Mutations in a minibinder designed against a Corynebacterium HAD family phosphatase

Target, a HAD family phosphatase from Corynebacterium: MRVEELIGVSRGILFDFNGTLSNDEGLLEQAYDSALLQLGLTRLDPGEYAALLGRSDPDIAQAVLEHRGEGARINEFLSALADIYPAASISAGCLTPDSVAFVKWLLNNDKKVGIVTGTLRSMIEPVLAEYGLAEELNCLVTIEDVQAGKPDPEGFALGAQLLAVKAQEILVFEDSNAGLAAADSLGMRVVGIGGAIETPRLAAHYSTMDDLAAEVVALEGS

Starting minibinder, 84 residues: MDEEEEEEELRRYLLERLDAALARAAAEGNRRLERKLREMRAFAEEDWDIVAEEFRKKKPRGLAFTLSRLQNLYNLYAQRKRER

Predicted structure:
Amino acid sequence: MRVEELIGVSRGILFDFNGTLSNDEGLLEQAYDSALLQLGLTRLDPGEYAALLGRSDPDIAQAVLEHRGEGARINEFLSALADIYPAASISAGCLTPDSVAFVKWLLNNDKKVGIVTGTLRSMIEPVLAEYGLAEELNCLVTIEDVQAGKPDPEGFALGAQLLAVKAQEILVFEDSNAGLAAADSLGMRVVGIGGAIETPRLAAHYSTMDDLAAEVVALEGS
Amino acid sequence: MDEEEEEEELRRYLLERLDAALARAAAEGNRRLERKLREMRAFAEEDWDIVAEEFRKKKPRGLAFTLSRLQNLYNLYAQRKRER
Repeated sequence: MRVEELIGVSRGILFDFNGTLSNDEGLLEQAYDSALLQLGLTRLDPGEYAALLGRSDPDIAQAVLEHRGEGARINEFLSALADIYPAASISAGCLTPDSVAFVKWLLNNDKKVGIVTGTLRSMIEPVLAEYGLAEELNCLVTIEDVQAGKPDPEGFALGAQLLAVKAQEILVFEDSNAGLAAADSLGMRVVGIGGAIETPRLAAHYSTMDDLAAEVVALEGS
Repeated sequence: MDEEEEEEELRRYLLERLDAALARAAAEGNRRLERKLREMRAFAEEDWDIVAEEFRKKKPRGLAFTLSRLQNLYNLYAQRKRER
């Protein structure tokens, strides 16, 4: 099924952020590396970050610090990360113009739109503000808003509640199997982004958010 | 700073941020956003006790109260009000 048909039958849209709406796969890892160096700690070991993918940022940060015997410095580290990542994301253009335009198009076409992310508010809000999305979205659910991150459905359940839309009428965009499991357990349809997520349970799949956005925008322009 | 002073400071901060956001939305002609922000502003003004309680609940976690958290809180409040 094509994504425009899935959007047409949906009243609510919930986006994952990192790796989905934001094209930041390697940049976030680099931000962790930079935050470690800022604290005077050793760089990430080969494979260390990759082994932690799918966890929330607080969980990844804690694991990285505990590996170095520095678990008590979690607040210092997260503060450094929040200083580094948003500026790096904006400079690199991780939220592309096409992806931003797509979100705004959904909002202007009677969809309730939100984000459900495993990152911190301090990580994501400055990026959203740069592109005028911070006030326009109908909800923002960050890791601080839940007791358990993906694959637990709590975040997507809260997102559905905040949008006041039934799960069966929500379309989710996700790049991870953990996010898919969370949304699917609630009966939400999932569009997969990128190569790390593929399953018969996806409603559709696209290589990038930009490919999807370009398809939808081109049809509206006709 | 005692609890009452912190809450008054939060209230002032939130209203100032809402007024700034309203001015930007108005300058851009974004009527949907203007309506939403006016509703949020009225909520923060008229139902401050609800906002203050949420601030107290989240304070031990070290979380800063932001407009996005106010928006989430308003969305839940508006749902409950419509259900009555």

The site on the target comprised an acidic loop (Glu135 to Asn138), the adjoining strand at Leu140, and nearby helical residues, including Arg121, Glu125, Glu144, Asp145, Gln161 and Leu162. Binder helices 1 and 2 faced the acidic loop, while helix 4 and the residues just before it covered the rest. All structures and effects described here were predicted, and none was measured.

The first mutant carried K36R. Binder Lys36, in helix 2, had hydrogen-bonded to the backbone of target Glu135, Glu136 and Leu137. In silico, affinity improved over the starting binder, and this mutant became the working design. Arg36 kept the same partners, and its broad guanidinium group may have suited the loop's carbonyls better. Elsewhere, binder Ala21 met target Glu135 and binder Asn75 bonded to the target Leu162 backbone, while binder Gln71 lost its bond to target Leu137.

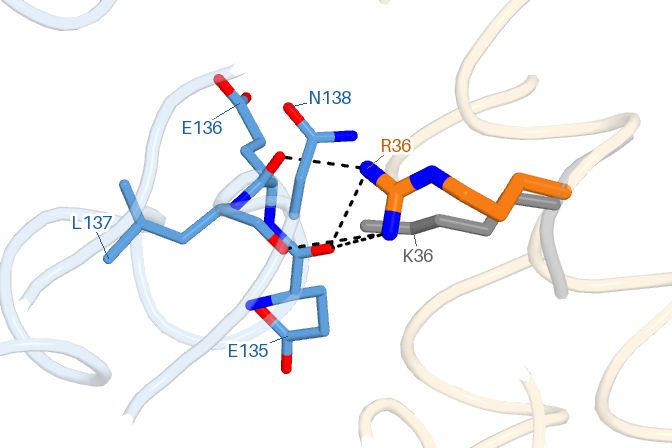
K36R beside target Glu135 to Asn138, with the old side chain gray, the new one orange and target residues blue. Throughout, dashed lines are the polar contacts of just the one model drawn; the text follows the consensus of the predictions, so the two can differ.

R69H/N75A altered helix 4, where Arg69 had rested against the like-charged target Arg121 and Asn75 had bonded to the backbone of target Asn138 and Leu162. By the model's reckoning, the mutant bound more strongly than the working design, and both mutations were kept. His69 hydrogen-bonded to Arg121, Ala75 only grazed Leu162, and binder Gln71 regained its bond to target Leu137. Relief of charge repulsion was a plausible cause, but neither mutation was tested alone.

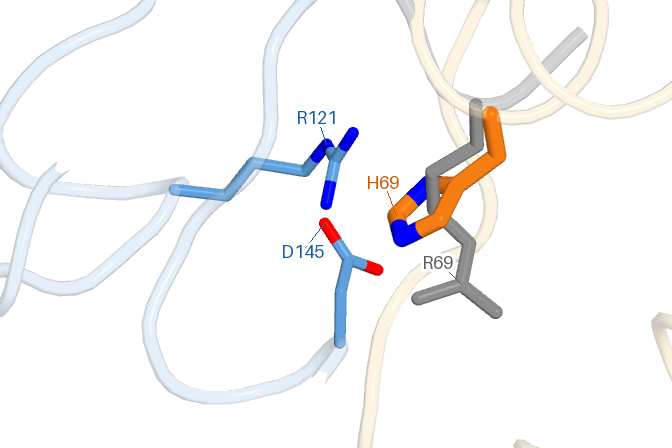
R69H with target Arg121 and Asp145.

R24V replaced a helix 1 arginine that had formed a salt bridge with target Glu135. This mutant was a weaker predicted binder than the working design and was dropped. Val24 made no lasting contact, so the missing charge pair was the likely cost. Binder His69 also lost its bond to target Arg121, although binder Asn30 gained one to target Glu136.

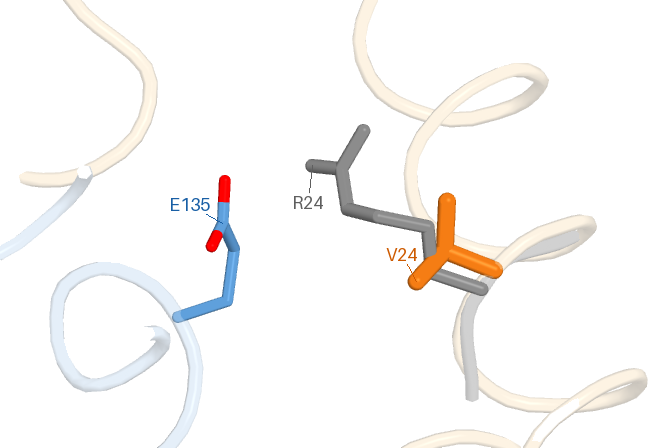
R24V with target Glu135.

D47N changed a binder loop residue that had no persistent contact with the target. This form was computed to grip less tightly and was set aside. Asn47 likewise made no stable contact, leaving the decline unexplained.

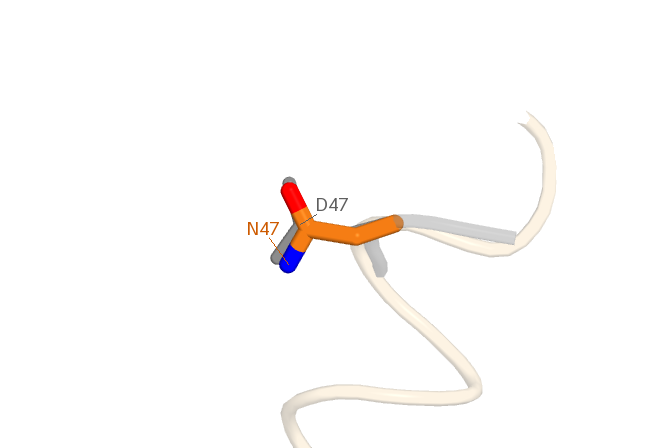
D47N, with no target residue near enough to draw.

L63V shortened a binder loop side chain that had lain against target Glu144. Modelled affinity was on par with the working design, which kept Leu63. Valine still reached Glu144, suggesting that either aliphatic residue sufficed.

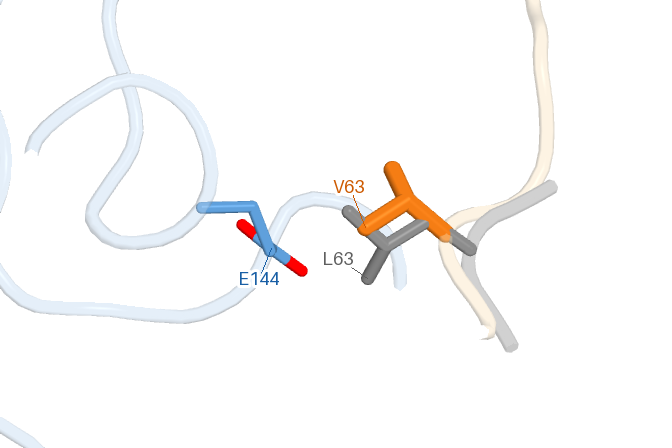
L63V with target Glu144.

A75R replaced the helix 4 alanine that had grazed target Leu162. The model judged the mutant a far weaker binder, and Ala75 stayed. Arg75 packed against target Asn138 and Leu162 and bonded to their backbones, but it also approached target Lys112. Repulsion or crowding probably outweighed the added bonds. Binder Arg32 also lost a bond to the target Leu107 backbone.

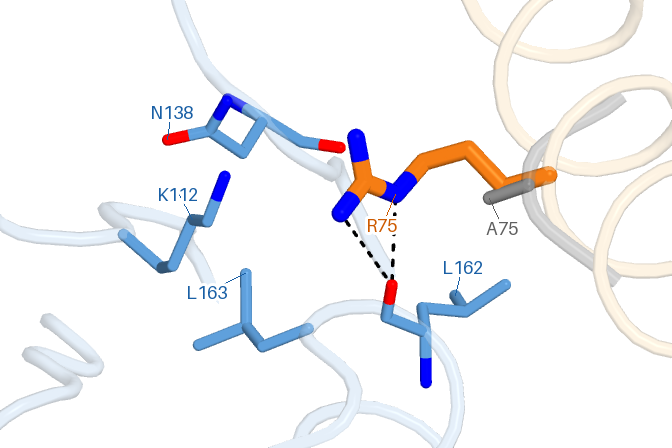
A75R with target Lys112, Asn138, Leu162 and Leu163.

L33R placed a charge in helix 2, where Leu33 had packed against target Glu136. The mutant was predicted to bind more weakly than the working design and was not retained. Arg33 lay against target Glu135 and Glu136 and formed a salt bridge with the latter, which may not have repaid the cost of partly burying a charge.

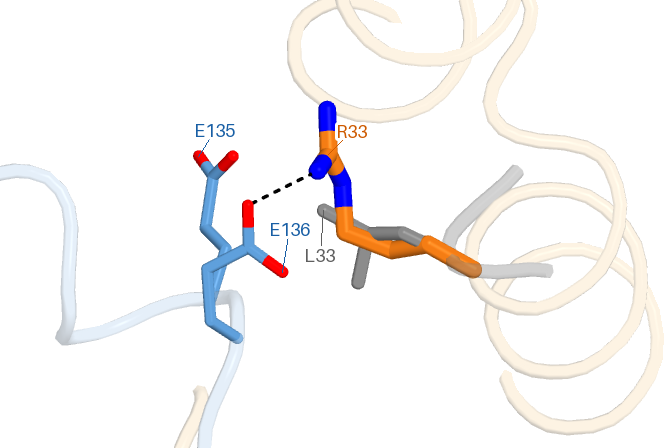
L33R with target Glu135 and Glu136.

T66S removed a methyl group from binder loop residue Thr66, which had both touched and hydrogen-bonded to target Glu125. This form was expected to grip just as tightly, and Thr66 remained. Serine gave up the packing but kept the bond, suggesting that the hydroxyl mattered more than the methyl.

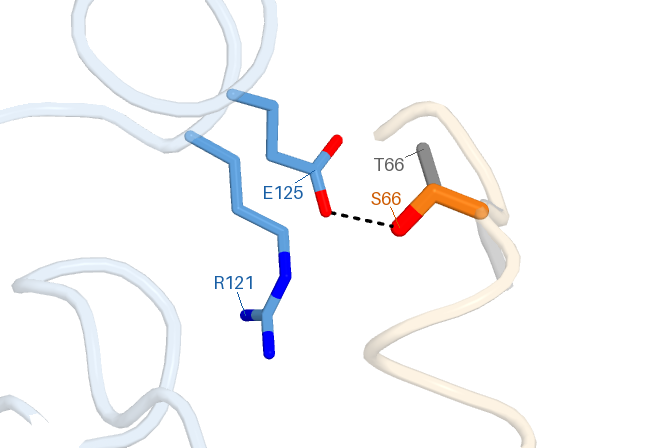
T66S with target Arg121 and Glu125.

E8A/Q71N changed Glu8 in helix 1, which had no regular target partner, and Gln71 in helix 4, which had bonded to the target Leu137 backbone and rested on Asn138. In silico, affinity roughly matched the working design, and neither mutation was adopted. Ala8 stayed out of the interface, Asn71 bonded to the backbones of Leu137 and Asn138, and binder Asn30 gained a bond to target Glu136. The shorter amide seemed an adequate substitute, although the two mutations could have offset each other.

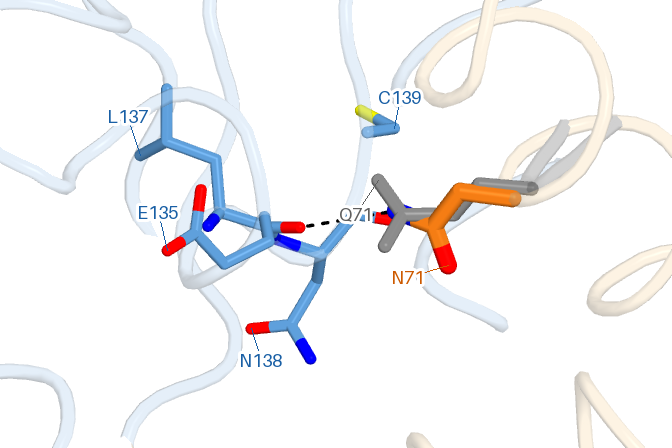
Q71N with target Glu135, Leu137, Asn138 and Cys139.

T66R again replaced the loop threonine bonded to target Glu125. By the model's reckoning, this was a weaker binder than the working design, and it was discarded. Arg66 lay against target Arg121, Ser122 and Glu125 without the hydrogen bond. Together with the serine result, this pointed to a preference for a small hydroxyl side chain.

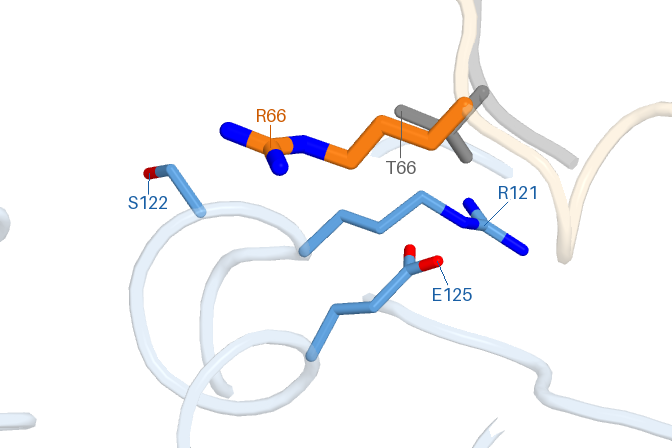
T66R with target Arg121, Ser122 and Glu125.

H69D introduced an acid in helix 4, where His69 had touched and hydrogen-bonded to target Arg121. Predicted binding was little different from the working design, so His69 was retained. Asp69 formed a salt bridge with Arg121 but sat near target Asp145, and attraction and repulsion may have cancelled. Among other shifts, binder Lys58 approached Arg121, and binder Arg32 and Gln71 lost bonds to the target backbone.

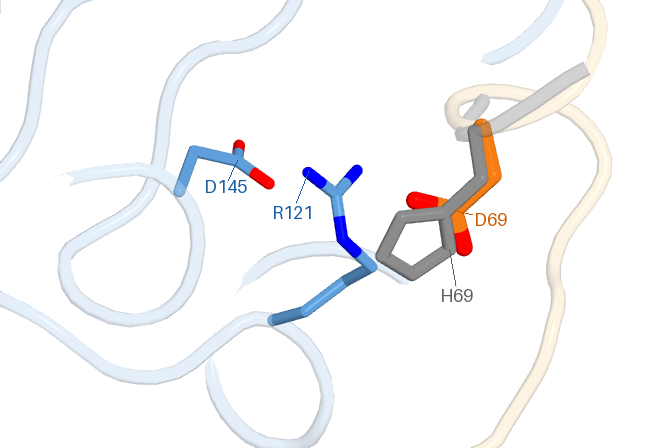
H69D with target Arg121 and Asp145.

L33K exchanged the helix 2 leucine resting on target Glu136. This form was computed to grip far less tightly, and Leu33 stayed. Lys33 formed salt bridges with target Glu135 and Glu136. Since both basic replacements lost ground despite pairing with acids, the position appeared to favor nonpolar packing.

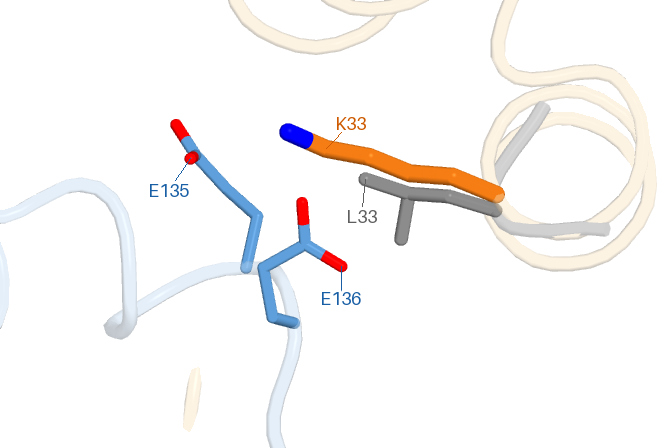
L33K with target Glu135 and Glu136.

R32Y replaced the helix 2 arginine that had hydrogen-bonded to the target Leu107 backbone. In silico, affinity fell far below that of the working design, and the mutant was dropped. Tyr32 found no stable partner, perhaps because a rigid, neutral ring lacked arginine's reach and charge.

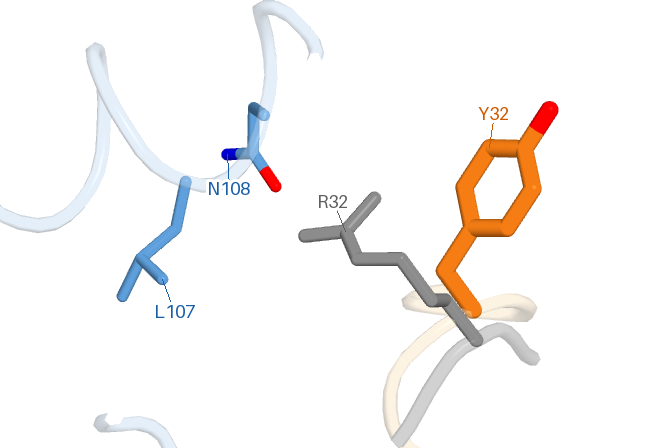
R32Y with target Leu107 and Asn108.

R32F substituted phenylalanine for the same arginine, the partner of target Leu107. The model rated this mutant a weaker binder than the working design, and Arg32 was kept. Phe32 also failed to engage the target, consistent with the same explanation. The contacts did not show why tyrosine cost more.

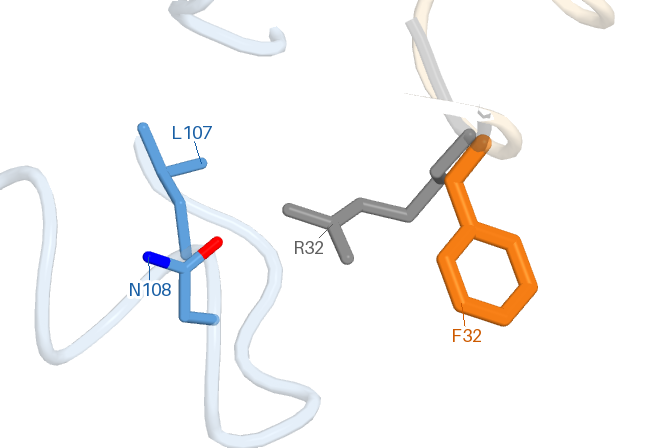
R32F with target Leu107 and Asn108.

N72Q lengthened a helix 4 amide that had bonded to the target Leu140 backbone and packed against Leu162. The mutant was predicted to bind far more weakly than the working design and was rejected. Gln72 still touched Leu162 but bonded to target Arg121 instead of Leu140. Asparagine's length probably placed its amide correctly against the strand.

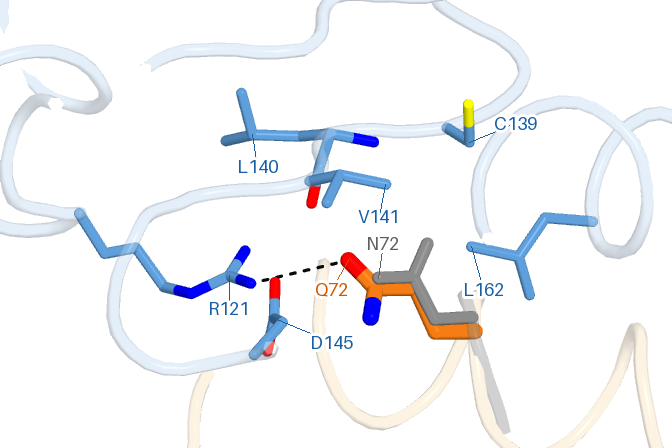
N72Q with target Arg121, Cys139, Leu140, Val141, Asp145 and Leu162.

K58L removed a helix 3 lysine that had formed a salt bridge with target Asp145. This form was modelled to grip more tightly and became the working design. Leu58 made no sustained target contact, and binder Arg32 lost its bond to target Leu107, so the contacts did not explain the gain. An effect on the binder's own fold was one possibility.

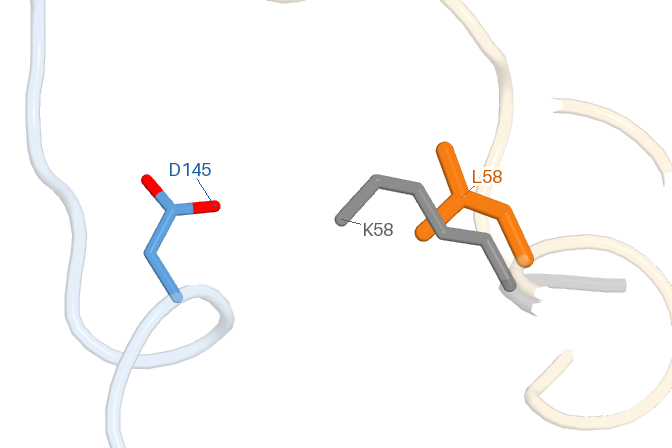
K58L with target Asp145.

The best design overall carried K36R/K58L/R69H/N75A. It was predicted to bind far better than the starting binder, and its interface was modelled with confidence.

Final sequence: MDEEEEEEELRRYLLERLDAALARAAAEGNRRLERRLREMRAFAEEDWDIVAEEFRKLKPRGLAFTLSHLQNLYALYAQRKRER

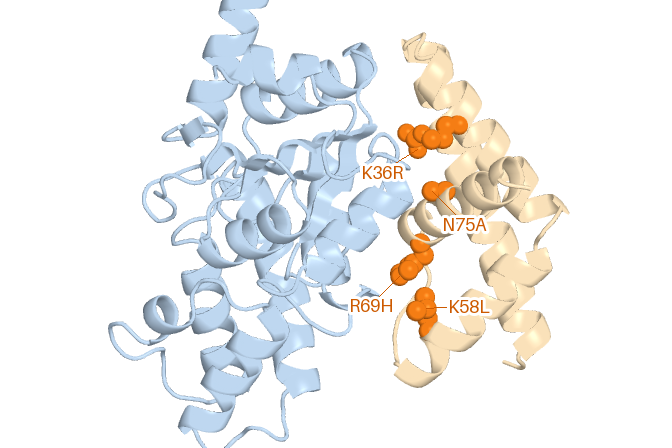
The final complex, with the target pale blue, the binder pale orange and the side chains that differ from the start as orange spheres.

Facing the target's acidic loop, the predictions favored arginine at binder position 24 to pair with Glu135, arginine at 36 to bond to the loop backbone, and leucine at 33 to pack against Glu136. They also favored arginine at 32, which paired with target Asp110 in the final complex. Across the rest of the site, they favored binder Asn72 against the target Leu140 backbone and a small hydroxyl residue at 66 for target Glu125. Leucine or valine served at binder position 63, histidine or aspartate at 69, and apparently either amide at 71. Alanine sufficed at 75, and leucine was preferred to lysine at 58.

The predictions disfavored basic residues at binder position 33, arginine at 66 or 75, aromatic rings at 32, valine at 24, glutamine at 72 and, for unclear reasons, asparagine at 47. Although the site was acidic, an added salt bridge did not by itself improve predicted binding.